# Fitting a nanobody to a helical face of a DUF6683 protein

The site posed a problem of mixed chemistry: helices rich in alanine, leucine and aromatic residues lay beside a polar, aspartate-bearing loop. A binder had to cover greasy surface without stranding polar groups. The target was a DUF6683 family protein from Halomonas desiderata, possibly one domain of it. All structures and binding effects were computed with a model, and none was measured.

Target sequence: MASQFDELLRYNQMDPTDLADALTAYTVVMWLVANDRLDGQSDPARLKAVSEQIGPQFRAAPELRSLSPEQRAAEYERVAAMSLYGIAAYTAFEQKGDRSAKAELQAAAQESMQRVGWDLAALDITHRGFKPRR

Starting nanobody: QVQLVESGGGSVQAGGSLRLSCAASGVTFRTILMGWFRQAPGKQREFVAAIIVGDGTTYYADSVKGRFTITRDNAKNTMYLQMDSLKPEDTAVYYCNALELRGFYSKKKYWGQGTQVTVSS

Modelled complex:
Amino acid sequence: MASQFDELLRYNQMDPTDLADALTAYTVVMWLVANDRLDGQSDPARLKAVSEQIGPQFRAAPELRSLSPEQRAAEYERVAAMSLYGIAAYTAFEQKGDRSAKAELQAAAQESMQRVGWDLAALDITHRGFKPRR
Amino acid sequence: QVQLVESGGGSVQAGGSLRLSCAASGVTFRTILMGWFRQAPGKQREFVAAIIVGDGTTYYADSVKGRFTITRDNAKNTMYLQMDSLKPEDTAVYYCNALELRGFYSKKKYWGQGTQVTVSS
Repeated sequence: MASQFDELLRYNQMDPTDLADALTAYTVVMWLVANDRLDGQSDPARLKAVSEQIGPQFRAAPELRSLSPEQRAAEYERVAAMSLYGIAAYTAFEQKGDRSAKAELQAAAQESMQRVGWDLAALDITHRGFKPRR
Repeated sequence: QVQLVESGGGSVQAGGSLRLSCAASGVTFRTILMGWFRQAPGKQREFVAAIIVGDGTTYYADSVKGRFTITRDNAKNTMYLQMDSLKPEDTAVYYCNALELRGFYSKKKYWGQGTQVTVSS
């Protein structure tokens, strides 16, 4: 899981040695799941804009700066597993036509981000990063 | 590039069993989901079963739950569909499928050529 996520980060011009990039990617995946946008086309410019917008906040966060190397590795693995699971489960539920299970996954994604202050349903991803949805 | 080859199809009487195999090549770090679909004559292709490559979590269509079992042998890059208690309604061409992740949200689907399953009364 972690090595698979490393390659996905590199594929998107992100740094797998940087937990902030991993958290940025996780946030984007949660947004895509919550907003039913996972089948969209990849847009590296929008991903870069989000990374530039929210990456510094993760790097400055005291709770992330205080992590030991072991805690950082554990957090990275958790974030990688959750991101990849979210993508795969969403796709499987769509293929199965299981609307209830998909809605449950979407609610979990929304709830996980609201606990840290982000209302994914109120945001769009633009070429300038996350912006309020009109 | 992922390539998929199905085998194990055939004819069987209702109540019987078959095991389908899907040999996969070109599986990479980006292959996240594999599964089976089927298509009966005059019908749309429908979902049968899926397995998450990373953790082995499985999903089944309601019509086959309890009768079909999907498994994967990571070492051989081979996926199986054990089909028990077969019914005439299971008659279809069965396709294995793999999903390759491109970036975080672009996906590419790969399909095998299909294998015929015929269940007679």

Numbering ran sequentially along each chain, not by an antibody scheme. Every substitution was in the nanobody.

## Round 1: Positions 105 and 107

Arginine in place of Tyr105 and tryptophan in place of Lys107, both in CDR3, ranked worse than the start. Tyr105 had rested on target Leu32, Gln41 and Ser42, while Lys107 paired with target Asp39. Tryptophan could not supply that salt bridge, but no reliable pose emerged to show which substitution mattered.

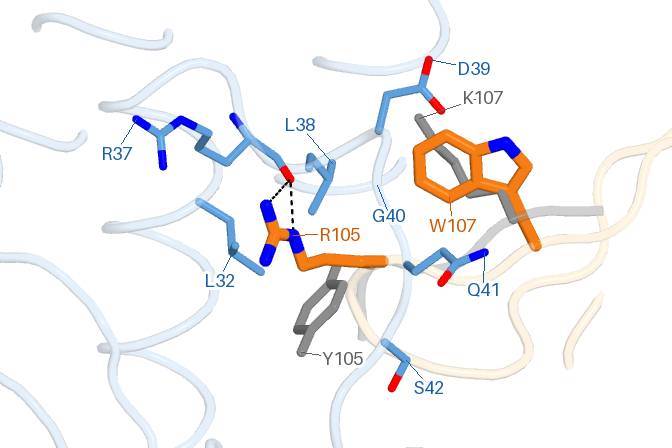
Arg105 and Trp107 near target Leu32 and Asp39, with old side chains gray, new ones orange and target residues blue. Throughout, dashed lines are the polar contacts of just the one model drawn; the text goes by what most predictions agree on, which may be fewer bonds.

## Round 2: Positions 32 and 105

The calculation disfavored leucine in place of both Ile32 (CDR1) and Tyr105. Ile32 had lain against target Ile87 and Ala88. Both sites remained hydrophobic, so shape may have mattered, though the model could not place this variant with confidence.

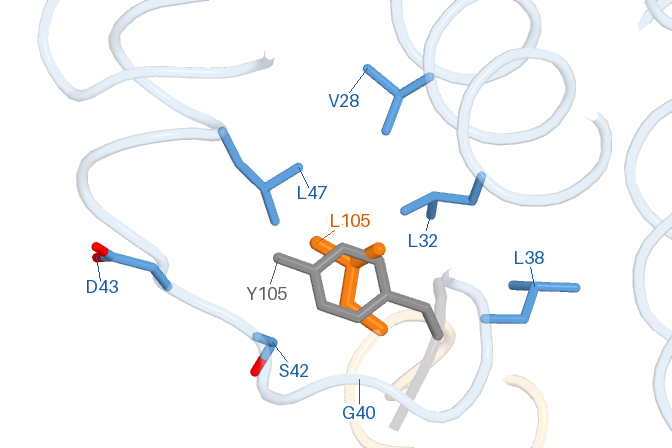
Leucine in place of Tyr105, near target Leu32 and Ser42.

## Round 3: Position 104

Leucine in place of Phe104 in CDR3 left the ranking essentially unchanged. It still touched target Leu8 and Ala25, trading Phe5, Asn12 and Val29 for Val28 and Leu47. This greasy patch apparently did not require a ring.

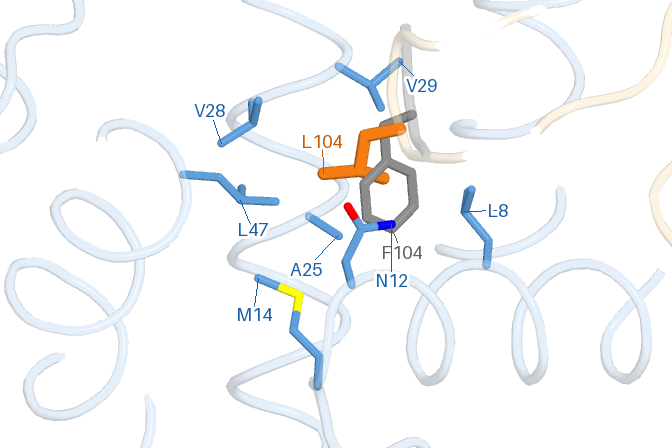
Leucine in place of Phe104, near target Leu8, Ala25 and Val28.

## Round 4: Positions 33 and 54

Phenylalanine in place of Leu33 (CDR1), with glutamate in place of Gly54 (CDR2), was expected to reduce affinity. Leu33 had covered target Thr91 and Ala92, whereas Gly54 had no consistent partner. Crowding by the ring was plausible, but the pose was too uncertain to tell.

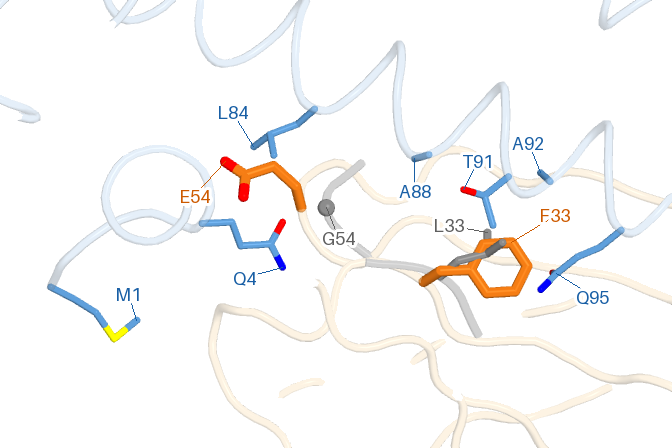
Phe33 and Glu54, with target Leu84, Thr91 and Ala92.

## Round 5: Position 99

Valine in place of Leu99 in CDR3 was strongly favored by the calculation and became the running best. Both residues leaned on target Thr91. Elsewhere, binder Phe29 stopped packing against target Gln4, and binder Lys65 approached the like-charged target Lys96. These contacts did not explain the gain; the shorter, β-branched side chain may simply have fitted more easily.

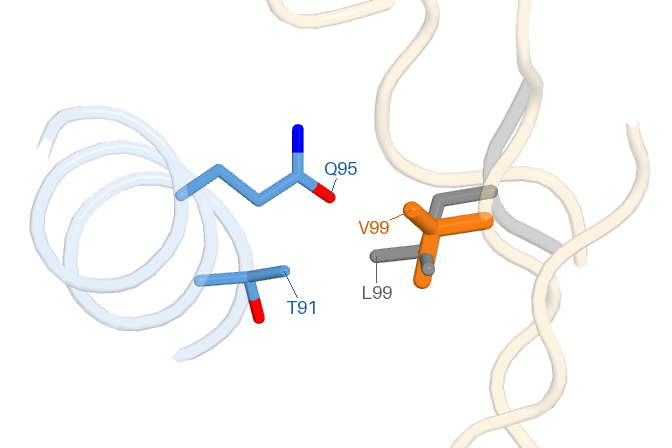
Valine in place of Leu99, near target Thr91 and Gln95.

## Round 6: Positions 33, 54 and 55

Aspartate in place of Leu33, glutamine in place of Gly54 and glutamate in place of Asp55 ranked far worse than the running best. Glu55 reached target Tyr85, and Gln54 only grazed the surface. Asp33 met target Ala88 instead of Thr91 and Ala92, and binder Ile32 lost target Ile87. A carboxylate on this largely nonpolar face probably carried a desolvation cost.

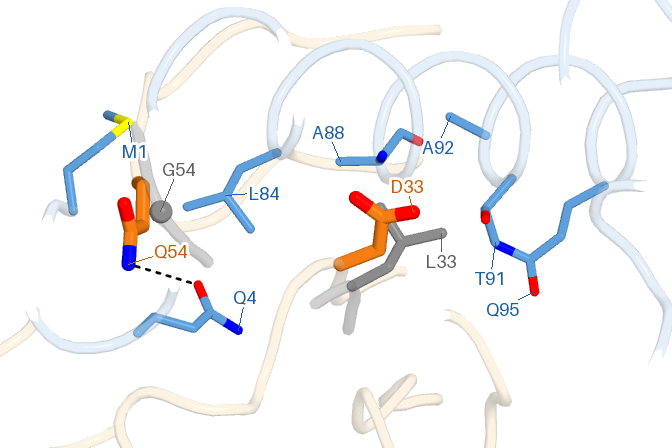
Asp33 and Gln54, with target Leu84, Ala88 and Thr91.

## Round 7: Positions 33, 103 and 106

With glutamate in place of Leu33, serine in place of Gly103 and arginine in place of Ser106, the predicted effect was negative. Glu33 kept the leucine's partners and hydrogen-bonded to target Gln95 and the Ala92 backbone. Ser103, like glycine, made only glancing contact. Arg106 touched target Gly40, but the backbone hydrogen bond to target Leu38 disappeared, as did packing by binder Ile32 and Ile52. The new bonds apparently did not offset those losses.

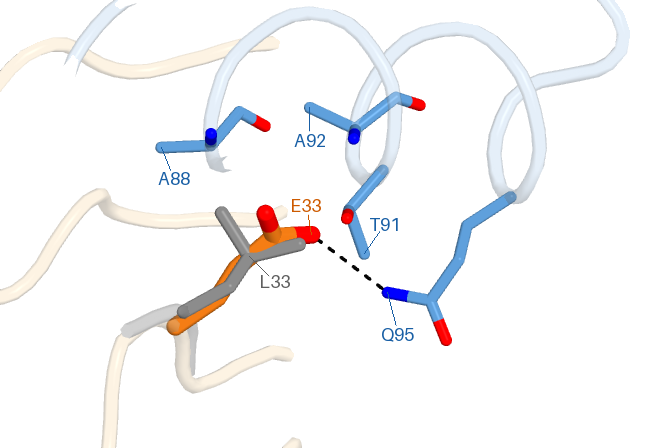
Glutamate in place of Leu33, near target Ala92 and Gln95.

## Round 8: Positions 29, 54 and 103

Serine in place of Phe29, phenylalanine in place of Gly54 and arginine in place of Gly103 were together predicted to stabilize the complex, and all were carried forward. Ser29 touched only target Gln4, giving up the ring's contacts with Glu7, Leu8 and Tyr11. Where the glycines had offered little, Phe54 covered target Met1, Leu84 and Tyr85, and Arg103 lay along target Tyr11, hydrogen-bonding to its backbone. Binder Arg30 also gained a salt bridge with target Glu7. Filling vacant surface probably helped, though no substitution was isolated.

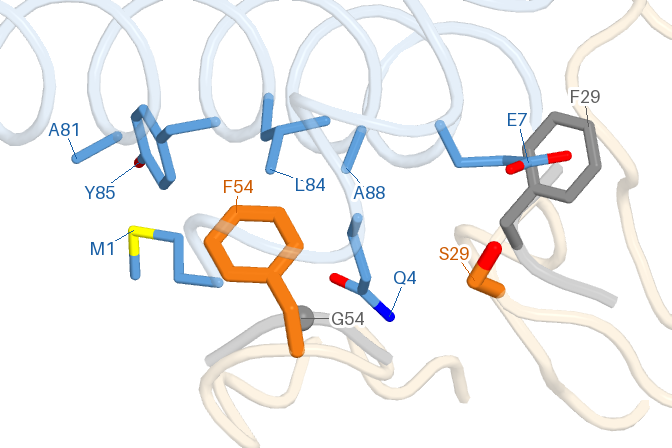
Ser29 and Phe54, with target Gln4, Leu84 and Tyr85.

## Round 9: Position 29

Aspartate in place of Ser29 made no clear difference to the ranking. It added hydrogen bonds to target Ser3 and, through its backbone, Gln4. Such bonds may merely have replaced bonds to water, and serine stayed.

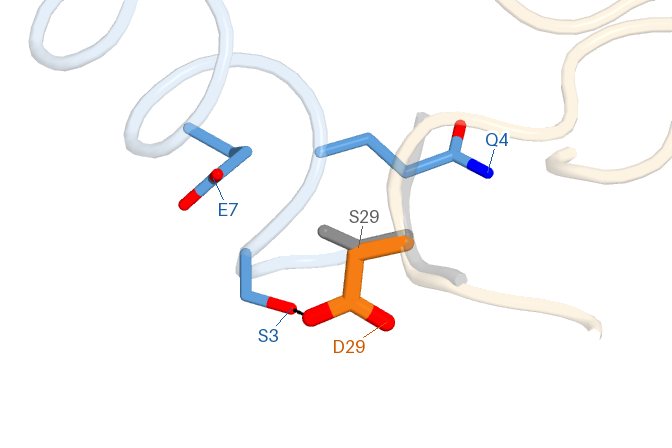
Aspartate in place of Ser29, near target Ser3 and Gln4.

## Round 10: Position 59

Tryptophan in place of Tyr59 in CDR2 had a neutral predicted effect. The larger ring retained target Ala92 and Phe93 and extended to Tyr85 and Ala89. Wider coverage alone did not earn it a place.

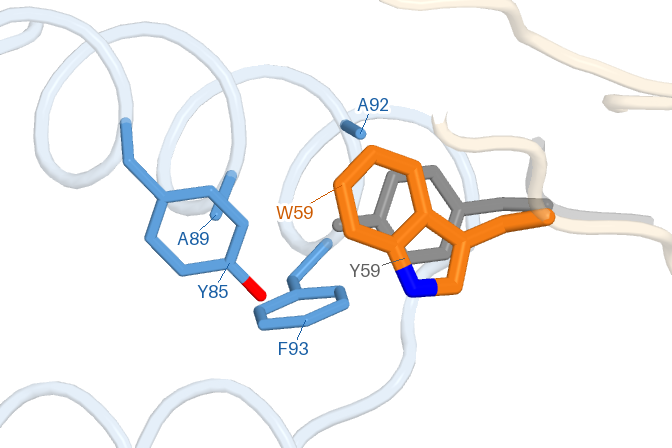
Tryptophan in place of Tyr59, near target Tyr85, Ala92 and Phe93.

## Round 11: Positions 33, 55 and 107

Alanine in place of Leu33, glutamate in place of Asp55 and tyrosine in place of Lys107 were strongly disfavored. No dependable pose was found. Asp55 had scarcely reached the target, so likelier causes were reduced cover of target Thr91 and Ala92 and the loss of lysine's bonds to target Asp39 and Thr91.

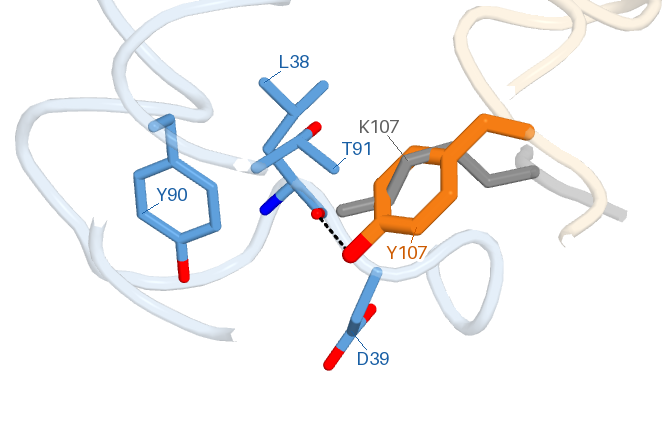
Tyrosine in place of Lys107, near target Asp39 and Thr91.

## Round 12: Positions 103, 104 and 107

Histidine in place of Arg103, leucine in place of Phe104 and tyrosine in place of Lys107 were predicted to destabilize the complex. His103 still touched target Tyr11 but lacked the hydrogen bond. Leu104 occupied the patch around target Leu8, while binder Tyr105 shifted toward the polar loop. Tyr107 met target Leu38, Ile87 and Thr91, forfeiting the Asp39 salt bridge. Since Leu104 had been tolerated earlier, the lost polar bonds were the likelier cause.

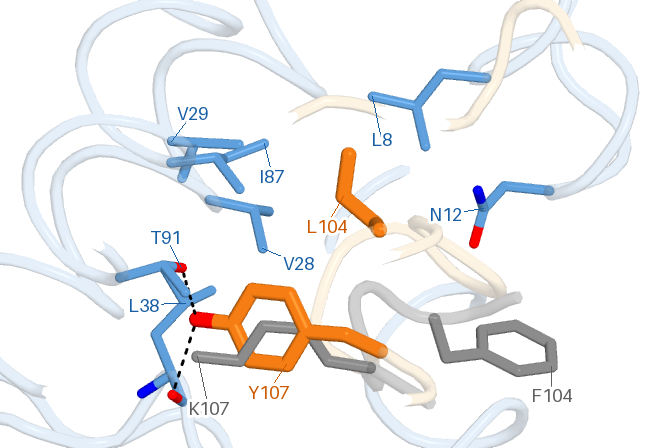
Leu104 and Tyr107, with target Leu8, Leu38 and Thr91.

## Round 13: Positions 102, 103 and 105

Tyrosine in place of Arg102, alanine in place of Arg103 and glycine in place of Tyr105 ranked level with the running best, which was retained. Tyr102 and Ala103 both contacted target Tyr11. Gly105 surrendered the ring's contacts with a hydrophobic cluster including target Leu8, Val29 and Leu32. Binder Phe104 picked up target Leu8, Asn12 and Met14, perhaps compensating.

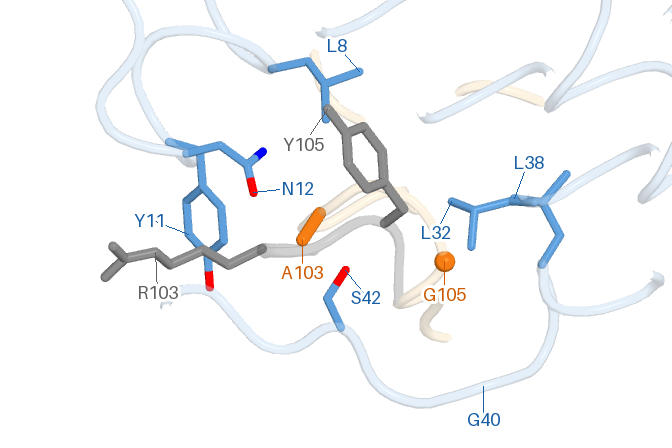
Gly105 and Ala103, with target Tyr11 and Leu32.

## Round 14: Positions 102 and 104

Serine in place of Arg102 and arginine in place of Phe104 were neither favored nor disfavored. Position 102 only brushed target Tyr11 either way. Arg104 preserved the backbone hydrogen bond to target Asn12 and contacts with Pro44 and Leu47, adding Ser42. Its aliphatic stem may have stood in for the ring.

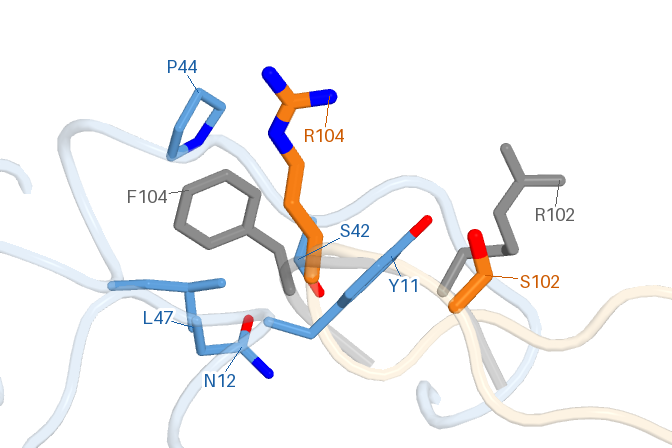
Arg104 and Ser102, with target Tyr11, Pro44 and Leu47.

## Round 15: Positions 30 and 33

A sharply negative predicted effect followed alanine in place of Arg30 and phenylalanine in place of Leu33. Alanine could not reproduce arginine's salt bridge to target Glu7 or its reach over Tyr11, and the ring may have been too bulky for target Thr91 and Ala92. Without a trustworthy pose, both explanations stayed tentative.

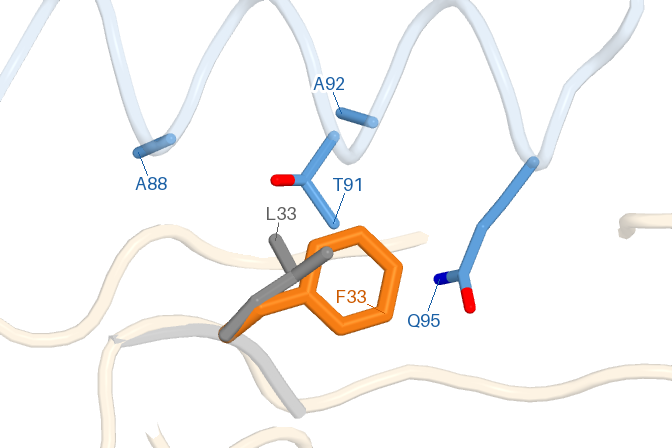
Phenylalanine in place of Leu33, near target Thr91 and Ala92.

## Round 16: Positions 30 and 31

Phenylalanine in place of Arg30 and isoleucine in place of Thr31, both in CDR1, were expected to enhance affinity and were kept. Phe30 covered target Glu7 and Tyr11 without the salt bridge, suggesting that bulk could serve there without charge. Ile31 made a backbone hydrogen bond to target Gln4, which threonine had only skimmed. Binder Ile32, Ile52 and Phe54 gained target Ile87, Ala89 and Ala81, respectively, although binder Phe104 lost some contacts.

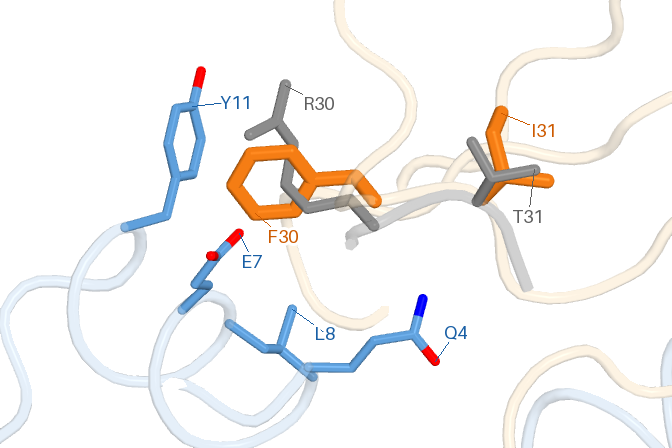
Phe30 and Ile31, with target Gln4, Glu7 and Tyr11.

## The final design

The round 16 design was the overall best and ranked far better than the start, with a confidently modelled interface. It carried Ser29, Phe30, Ile31, Phe54, Val99 and Arg103.

Final nanobody: QVQLVESGGGSVQAGGSLRLSCAASGVTSFIILMGWFRQAPGKQREFVAAIIVFDGTTYYADSVKGRFTITRDNAKNTMYLQMDSLKPEDTAVYYCNAVELRRFYSKKKYWGQGTQVTVSS

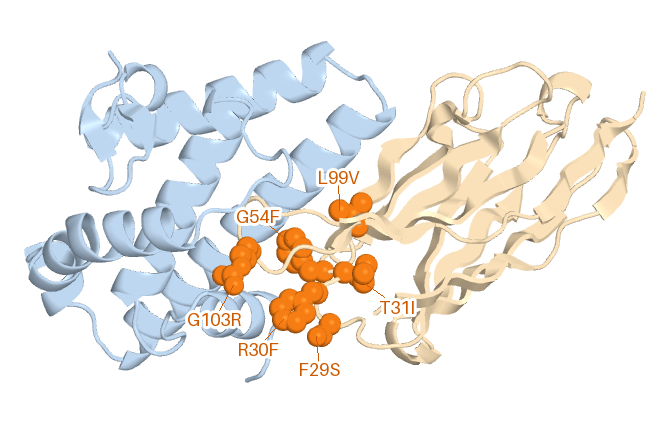
The final complex, with the target pale blue, the binder pale orange and side chains that differ from the start as orange spheres.

## What the target wanted

The predictions favored nonpolar cover of the target helix from Ala81 to Phe93, supplied by binder Ile32, Leu33, Ile52, Phe54, Tyr59, Val99 and Leu101. Valine at 99 was the only gain traced to a single substitution. Large side chains at binder positions 30 and 103, over target Tyr11, and an aromatic at 54 appeared in favored combinations. Framework Phe37 and Phe47 covered target Gln95 throughout the starting and final models.

The calculations tolerated serine or aspartate at binder position 29, either tested ring at 59, and varied chemistry at 102 and 104. Tyr105 was dispensable in one combination, although variants with arginine or leucine there ranked worse.

They argued against replacing binder Leu33 with acidic, tiny or aromatic residues, and against aromatics in place of Lys107, even though its salt bridge was absent from the final model. Both warnings came from combined substitutions. Extra contacts or hydrogen bonds alone did not reliably raise predicted affinity.